A binder for this site on a bacterial HTH hxlR-type domain-containing protein has to cover a surface crowded with positive charge. Arginines project from helix, strand and loop alike, while a phenylalanine, an alanine and a proline offer small nonpolar patches. Because taking charged groups out of water is costly, each contact involves a balance between pairing, packing and desolvation.

The target sequence is: MQRTSFRDMHCSLARTLDVAGEWWSPLILRDLFVGVARFDELQEDLGISAKVLSERLRALTRAGIAERKPYQSRPRRDSYVLTAKGRALVPPLLALMAWGDRWASPDRRPPMLLRHERCGRLMTAQVTCSRCGGDIVADEVTPLAGPGGARAAGTRVIAKMLAPAQPVREAGSRGPARHRATRR

The starting design, a 94-residue minibinder, is: GITKFVDDRGAVVYIDLRYEEAGYLMYNIEIQARGKTHLVELDAYISDDGNGIDFIIDLDDEEREVTVPAPGNRRSLRRAARAMIRRLIRELAA

This is the structural model for those sequences.
């Protein structure tokens, strides 16, 4: 079954899933992060078919998440490394792993430990607020309409549920809306 | 395994069939012709509708997609892949 593309949805999460959300892609990213870089090694580690692995690596490369590095000639064979864009996906991936260690591990024993090299300690990834540094708790977050939003496929109902990003009050409308104020 | 040969125009070709699965072939190819070395990764698939062979060809880091009509079976897949490789060699040695 051909998977529906999320590229045209007005949702950054949907667009992320379009490039990184295929069933194998987070595991390929995990392997690239830990240094499993050659096609044969990835296939052996994951048990993935060569066809699916090739499709995924091509998609990650087209998206600028991975890039090829040659390691053999006559003929050329490539290993794969994460780009800067790809490395930016590692913190969210580690946060998913932390969730899995807590909620999806049968006896809560993590299969992989992480050392934070700057501080030297074992650690787990945390997701914090970019403004105050505090942990993000779902009940403390209110989603708002953003400038890239639209009422379209994948967001038809959500667009109705989102609070406006704010007009201050209705007096002084600049536009449109403007303008207005503070918006944004 | 890697196969090496020299064609009638003096092109030196290295062909490595890296993977063969039902409905899929993957080749790494190097073609040395006219003083240049060309690097090819070629994936070939039986089309989802069973009426063709789909190719994704990375030639010197430029990717192209080509579909050719063919019965969707292993013999046609192998034949179409060999024909596409010969077409690339002729194109590059011309």
């Amino acid at each position: 079954m051909q998977r529906t593309s999320f590229r045209d949805m007005h949702c950054s999460l949907a667009r992320t899933l379009d490039v990184a959300g295929e069933w194998w892609s987070p595991l390929i990213l995990r392997d690239l992060f830990v240094g499993v870089a050659r096609f044969d090694e990835l296939q052996e580690d994951l048990g993935i078919s060569a066809k699916v692995l090739s499709e995924r690596l091509r998609a990650l490369t087209r998206a600028g998440i991975a890039e090829r590095k040659p390691y053999q000639s006559r003929p050329r064979r490539d290993s794969y490394v994460l780009t800067a864009k790809g490395r930016a996906l590692v913190p969210p991936l580690l946060a998913l792993m932390a969730w899995g260690d807590r909620w999806a591990s049968p006896d809560r024993r993590p299969p992989m430990l992480l050392r934070h090299e700057r501080c030297g300690r074992l650690m787990t990834a945390q997701v914090t607020c970019s403004r105050c540094g505090g942990d993000i708790v779902a009940d403390e977050v209110t989603p708002l309409a953003g400038p890239g939003g639209a009422r379209a496929a994948g967001t038809r109902v959500i667009a109705k549920m989102l609070a406006p990003a704010q007009p201050v009050r209705e007096a002084g409308s600049r536009g449109p809306a403007r303008h207005r104020a503070t918006r944004r | 395994g890697i196969t090496k040969f020299v064609d009638d125009r003096g092109a030196v070709v290295y062909i490595d069939l890296r993977y063969e699965e039902a409905g899929y072939l993957m080749y790494n190819i190097e073609i040395q012709a006219r003083g240049k070395t060309h690097l090819v990764e070629l994936d070939a698939y039986i089309s989802d509708d069973g009426n063709g062979i789909d190719f994704i060809i990375d030639l010197d880091d430029e990717e192209r997609e080509v579909t050719v009509p063919a019965p969707g079976n292993r013999r046609s897949l192998r034949r179409a892949a060999r024909a596409m490789i010969r077409r690339l060699i002729r194109e590059l040695a011309a």

The structures and binding outcomes described here are all computed, with no experimental measurement behind them. Each mutant in the series is ranked against the reference, meaning the best design up to that point, which is initially the starting design.

The first mutant combines D16L and E21D on strand 2 of the binder. In the reference, Asp16 lies against target Pro75 and forms a salt bridge with Arg77, while Glu21 touches target Ser49 and Ala50 and hydrogen bonds to the Ala50 backbone. The pair can be thought of as a downgrade to predicted binding, and is set aside. The mutant cannot be placed reliably on the target, so its contacts are unknown. Leucine cannot form the salt bridge and the shorter aspartate may not reach the backbone, but the two effects are not separated.

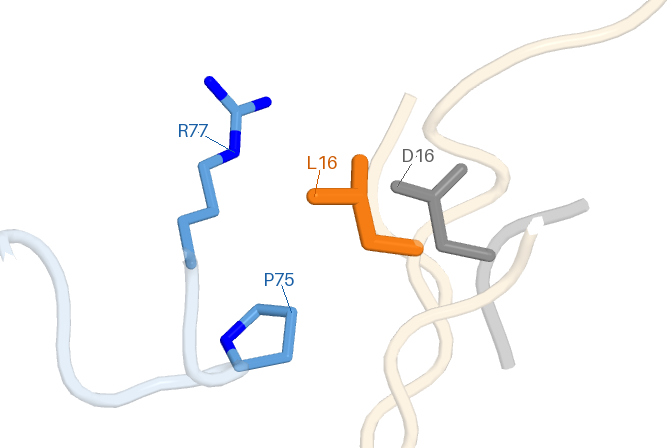
The D16L site with target Pro75 and Arg77, showing the old side chain in gray, the new one in orange and target residues in blue. The close-ups each come from a single predicted structure, whose polar contacts are dashed; the description keeps to bonds found in a majority of the models.

Y24F removes the hydroxyl from binder Tyr24, a strand 3 residue resting on target Ala50 and Lys51. In the computational screen, this mutation is predicted to leave binding about unchanged, and the reference stands. Phe24 keeps both contacts, suggesting that the ring does the packing. Elsewhere, binder Tyr19 gains a contact with target Asp40, and binder Asn28 loses one with target Pro75.

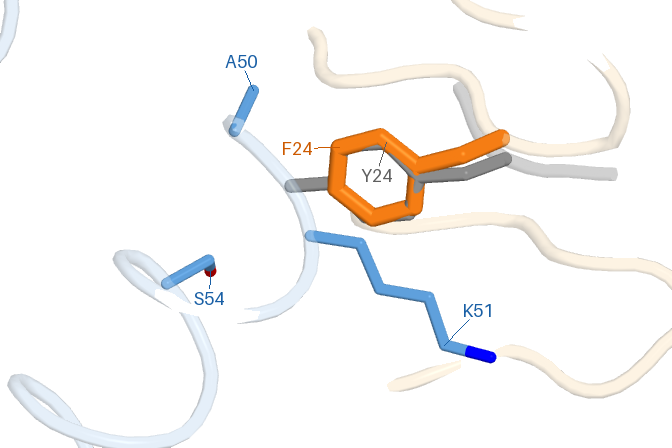
The Y24F site with target Ala50, Lys51 and Ser54.

R18Y and E21L replace two charged residues on strand 2. Binder Arg18 forms a salt bridge with target Asp40 but also lies against the like-charged Arg77, and binder Glu21 hydrogen bonds to the backbone of target Ala50. Assessed against the target, this mutant shows a large loss in predicted affinity and is not kept. No dependable model of the complex emerges. A leucine side chain cannot accept a hydrogen bond, which may contribute, although the tyrosine could also be responsible.

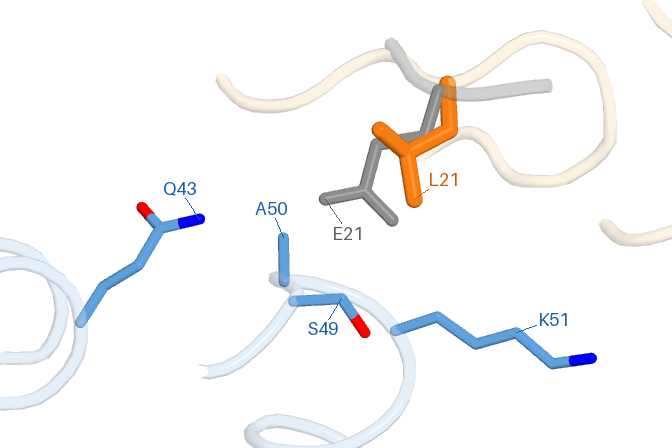
The E21L site, overlaid on the reference pose, with target Gln43, Ser49, Ala50 and Lys51.

Y14A and Q32D lie opposite a target loop. Binder Tyr14, on strand 2, covers Arg74 and Pro75 of that loop, whereas binder Gln32, on strand 3, only grazes Arg74. Together, these mutations in the binder weaken its modelled binding, and neither is retained. The position of the mutant on the target is uncertain. Loss of the aromatic surface against proline is a plausible cause, though an effect of the new aspartate cannot be excluded.

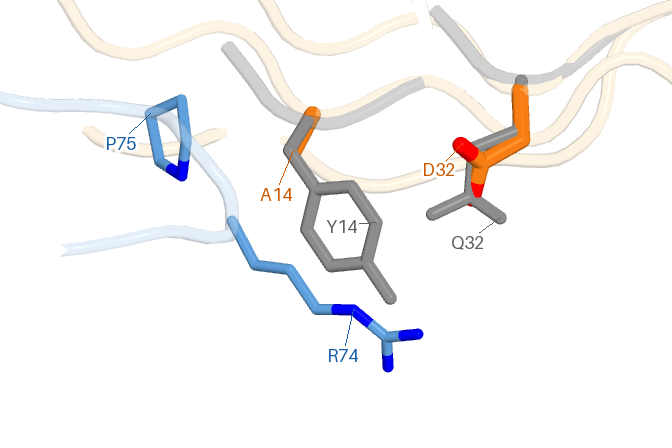
The Y14A and Q32D sites, overlaid on the reference pose, with target Arg74 and Pro75.

R18E and L39D introduce two carboxylates. Binder Arg18 contacts both Asp40 and Arg77 of the target, and binder Leu39, on strand 4, leans on target Arg76. The pair appears to improve predicted binding greatly, and this mutant becomes the reference. Glu18 still touches Arg77, and Asp39 still touches Arg76. Binder Asp16 and Tyr19 gain hydrogen bonds to target Gln72 and Gln43, respectively. The salt bridge to Asp40 is gone, as are the contact of binder Glu21 with target Ser49 and the hydrogen bond of binder Glu30 to the target Arg74 backbone. Relief of repulsion and a better charge match to the arginines probably outweigh these losses, but neither mutation can be credited alone.

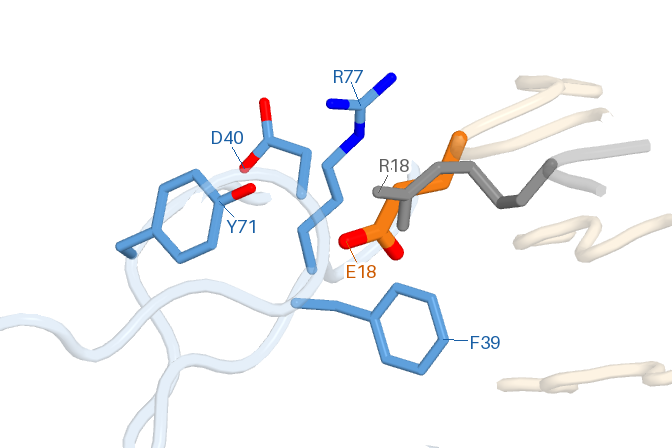
The R18E site with target Phe39, Asp40, Tyr71 and Arg77.

E18Y and I56W place aromatic rings on strands 2 and 5, where binder Glu18 contacts target Arg77 and binder Ile56 contacts target Arg58. The mutant's affinity is expected to sink far below that of the reference, which stays in place. There is no reliable structure from which to read new contacts. Both mutants carrying Tyr18 have fared badly, hinting that the ring suits this position poorly, but each also carries a second mutation.

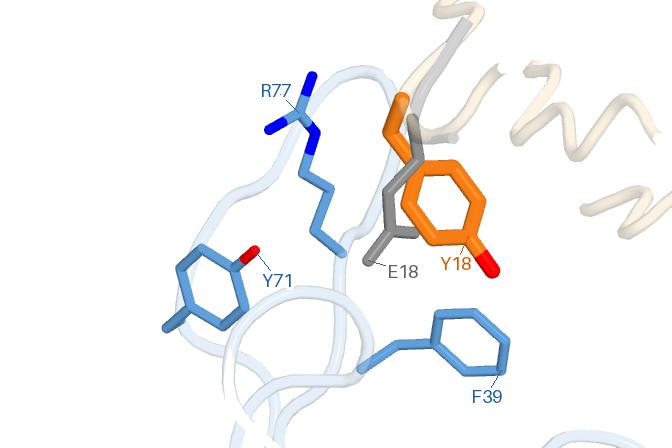
The E18Y site with target Phe39, Tyr71 and Arg77.

Y24F is now made in the background containing Glu18 and Asp39, where binder Tyr24 touches target Phe39, Ala50, Lys51 and Ser54. Here the mutation can be regarded as an upgrade to predicted binding, and it is carried forward. Phe24 keeps the same neighbors, and binder Glu41 no longer sits near the like-charged target Asp78. The ring has more target around it than in the starting design, so shedding a hydroxyl may now save a desolvation cost. Whatever the cause, the same mutation can rank differently in different backgrounds.

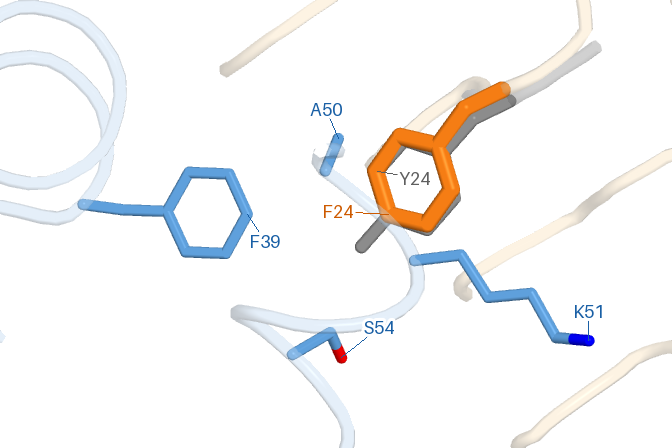
The Y24F site with target Phe39, Ala50, Lys51 and Ser54.

E63R reverses the charge of binder Glu63, which reaches from strand 6 to form salt bridges with Arg58 and Arg62 on a target helix. In the screen, the mutation is predicted to weaken binding, and it is dropped. Arg63 makes neither bridge and brings its positive charge close to Arg62, while binder Phe24 loses contact with target Phe39. The exchange of attraction for repulsion is the likely explanation.

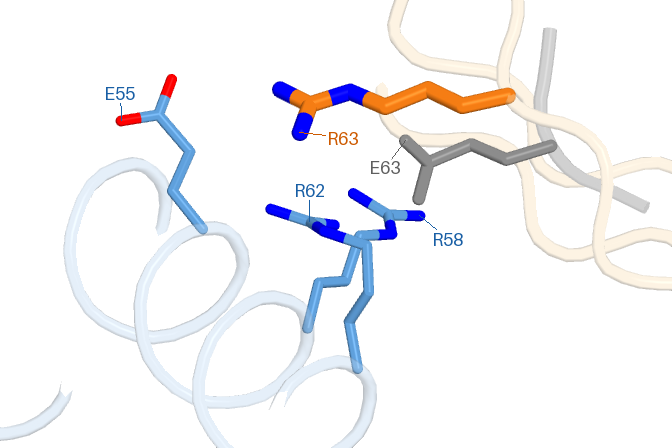
The E63R site with target Glu55, Arg58 and Arg62.

E21I and E41D alter two binder glutamates. Glu21 touches target Ala50 and hydrogen bonds to its backbone, and Glu41, on strand 4, pairs with target Arg58 and Arg68. Evaluated against the target, the mutant gives a large loss in computed affinity and is not adopted. Ile21 scarcely reaches Ala50. Asp41 keeps the bridge to Arg68, trades Arg58 for target Arg76 and comes close to the like-charged target Asp78. The missing hydrogen bond and the new repulsion may both contribute.

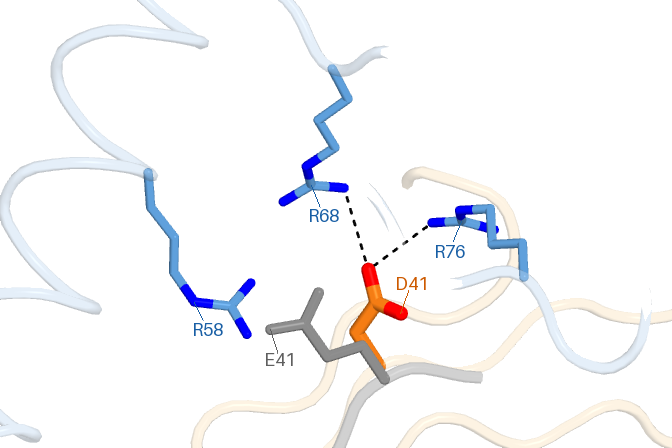
The E41D site with target Arg58, Arg68 and Arg76.

I56E puts a carboxylate where binder Ile56 rests against target Arg58. The mutation appears to impair predicted binding, so isoleucine is retained. Glu56 preserves the contact and adds a salt bridge to Arg58, but binder Glu63 loses its own bridge to that arginine. The new acid thus seems to compete for a partner that is already engaged, while giving up a nonpolar, β-branched side chain well suited to a strand.

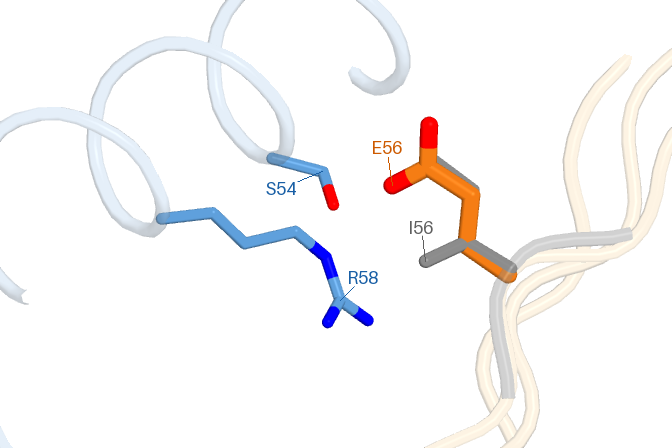
The I56E site with target Ser54 and Arg58.

E41D and D48E change side-chain length while conserving charge. Binder Glu41 bridges target Arg58 and Arg68, and binder Asp48, in a loop, pairs with target Lys51. The combination amounts to a downgrade in modelled binding and is left behind. Asp41 reaches only Arg68, Glu48 makes only glancing contact with Lys51, and binder Phe24 parts from target Phe39. Charge placement may therefore matter as well as net charge, although the share of each mutation is unknown.

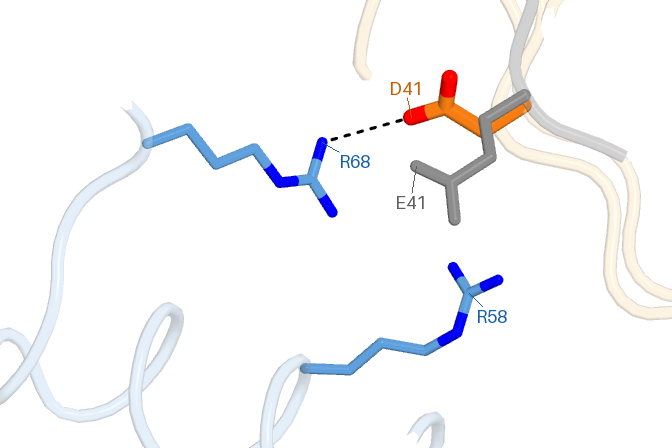
The E41D site with target Arg58 and Arg68.

E18Q neutralizes binder Glu18, which lies on target Arg77, and L59R replaces binder Leu59, a strand 5 residue with no persistent target contact. The screen predicts that the pair weakens binding greatly, and the reference is unchanged. Gln18 hydrogen bonds to the backbone of target Arg76, and Arg59 finds no steady partner on the target. Binder Glu41 gains packing against target Arg68, but binder Asp16, Tyr19 and Phe24 lose contacts with target Gln72, Asp40 and Phe39, respectively. Both mutations make the binder more positive, which probably disfavors this basic site, and Arg59 might also disturb the binder's own fold.

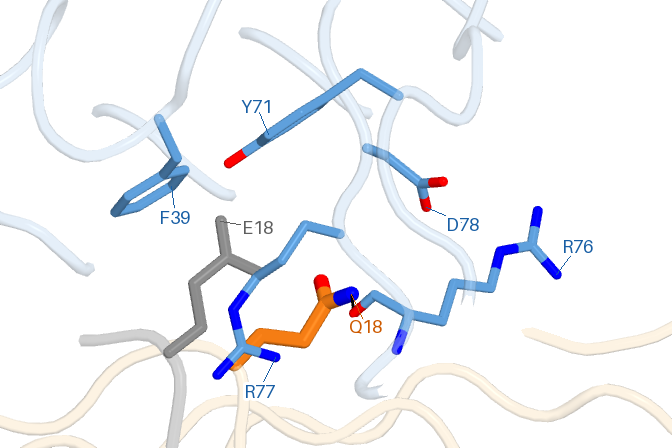
The E18Q site with target Phe39, Tyr71, Arg76, Arg77 and Asp78.

Y19A and E41Q remove a ring and a charge. Binder Tyr19 touches target Phe39, Asp40, Gln43 and Ala50, with a hydrogen bond to Gln43, and binder Glu41 bridges target Arg58 and Arg68. The mutant's affinity is expected to rise above that of the reference, and both mutations are carried forward. Ala19 touches only Phe39, and Gln41 merely brushes target Arg68 and Tyr80. Binder Glu21 regains target Ser49, while binder Phe24 loses Phe39. These contacts, mostly losses, do not explain the gain. One possibility is that a smaller residue at position 19 lets the neighboring part of strand 2 settle more comfortably.

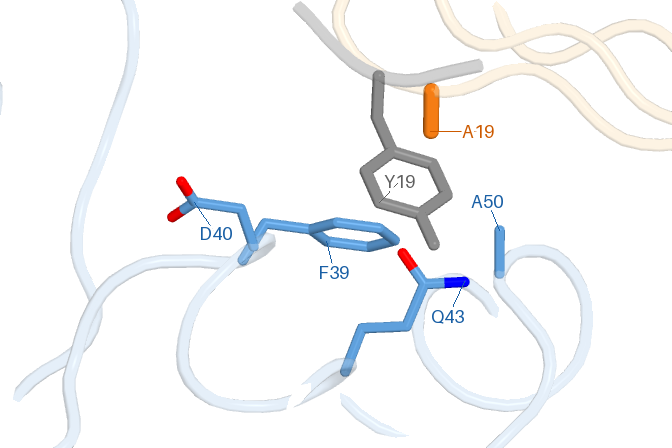
The Y19A site with target Phe39, Asp40, Gln43 and Ala50.

D16Y and L17R change adjacent residues on strand 2. Binder Asp16 hydrogen bonds to target Gln72, lies against Pro75 and pairs with Arg77, which binder Leu17 only skims. These mutations in the binder leave predicted binding much as it is, and are not kept. Tyr16 rests on Pro75 and Arg77, while Arg17 has no lasting target contact. Binder Glu18 shifts from Arg77 toward target Phe39 and the like-charged Asp40, binder Asn28 meets Arg77, and binder Ala19 loses Phe39. Added packing may offset the lost polar interactions.

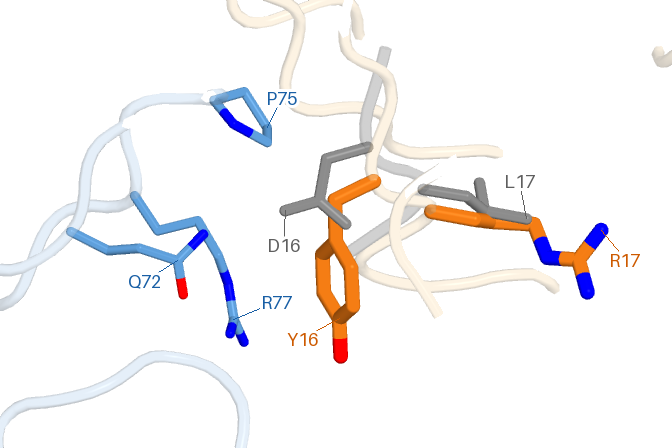
The D16Y and L17R sites with target Gln72, Pro75 and Arg77.

Y14F and D16M reduce polarity where binder Tyr14 covers target Arg74 and Pro75 and binder Asp16 engages target Gln72, Pro75 and Arg77. The pair appears to have essentially no effect on computed binding, and the reference stands. Phe14 keeps both contacts, suggesting that the hydroxyl is dispensable, and Met16 lies along Pro75 and Arg77. Binder Glu30 gains a hydrogen bond to the Arg74 backbone and binder Asp58 a salt bridge to target Arg58, whereas binder Glu18 and Ala19 lose their packing contacts. The gains and losses plausibly cancel.

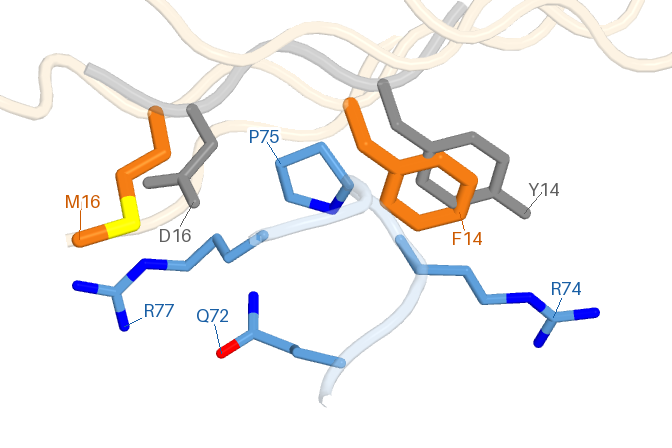
The D16M and Y14F sites with target Gln72, Arg74, Pro75 and Arg77.

D16W and I56W substitute tryptophan for binder Asp16, beside target Gln72, Pro75 and Arg77, and for binder Ile56, beside target Arg58. The mutant's predicted affinity probably stays level with that of the reference, so neither mutation is adopted. Trp16 covers Pro75 and Arg77, Trp56 keeps the Arg58 contact, and the surrounding contacts shift as they do in the Tyr16 mutant. Both positions seem to have room for bulk. This points toward E18Y as the main liability in the earlier mutant containing I56W, although the backgrounds differ.

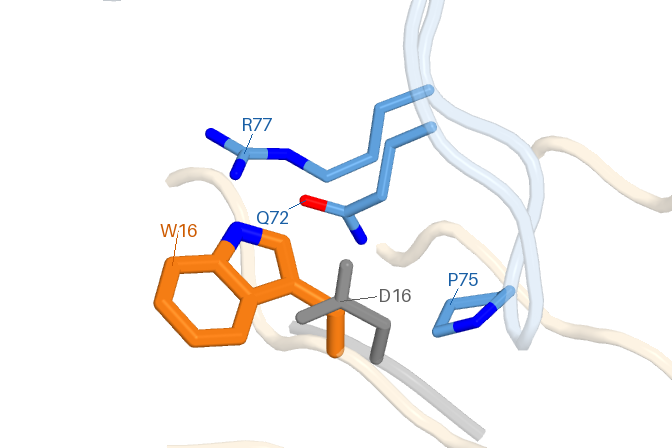
The D16W site with target Gln72, Pro75 and Arg77.

F5Y and Y45A affect binder Phe5, on strand 1 and without steady target contact, and binder Tyr45, on strand 4 against target Lys51. Assessed against the target, the mutant shows no appreciable change in predicted affinity and is not retained. Tyr5 remains unengaged and Ala45 still touches Lys51, suggesting that the ring at position 45 adds little.

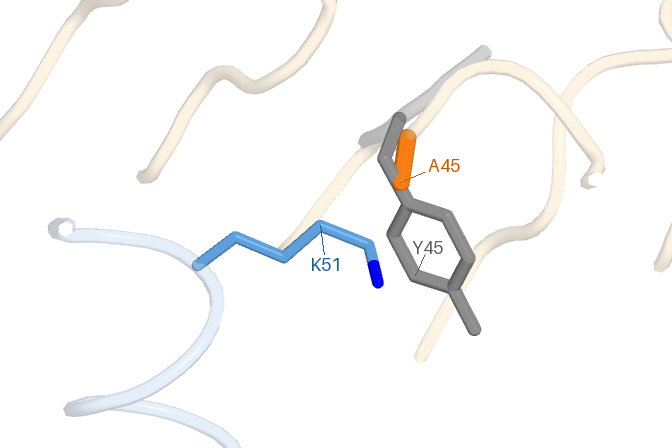
The Y45A site with target Lys51.

The best design overall carries R18E, Y19A, Y24F, L39D and E41Q. Its predicted binding is far better than that of the starting design, and its interface is modelled with confidence.

Its sequence is: GITKFVDDRGAVVYIDLEAEEAGFLMYNIEIQARGKTHDVQLDAYISDDGNGIDFIIDLDDEEREVTVPAPGNRRSLRRAARAMIRRLIRELAA

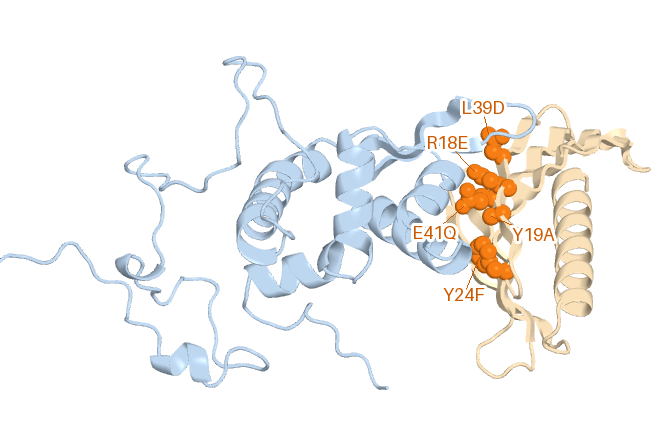
The whole final complex, with the target in pale blue, the binder in pale orange and side chains that differ from the starting design as orange spheres.

For this target, the predictions favor a sheet that presents well-spaced carboxylates to the arginines. Binder Glu18 lies against target Arg77, binder Asp39 and Asp61 pair with target Arg76, and binder Asp58 pairs with target Arg68. Binder Asp43 and Glu63 share target Arg58, with Glu63 also reaching Arg62. Of these acids, only Glu63 is tested by a single mutation. Binder Glu21 hydrogen bonds to the target backbone at Ala50 and Lys51, and every mutant that replaces it ranks lower, though always with a second mutation present.

Among the other binder positions, the predictions favor an aromatic ring at 14 over target Arg74 and Pro75, phenylalanine at 24 against target Ala50 and Lys51, and a nonpolar residue at 56 against target Arg58. A small residue at 19 and a neutral amide at 41 are favored as a pair. Position 16 accepts aspartate or a large packing side chain, and position 45 tolerates alanine. The changes to avoid are a positive charge at 63 and a competing acid at 56 and, on the less direct evidence of double mutants, arginine, tyrosine or glutamine at 18 and a shortened acid at 21 or 41.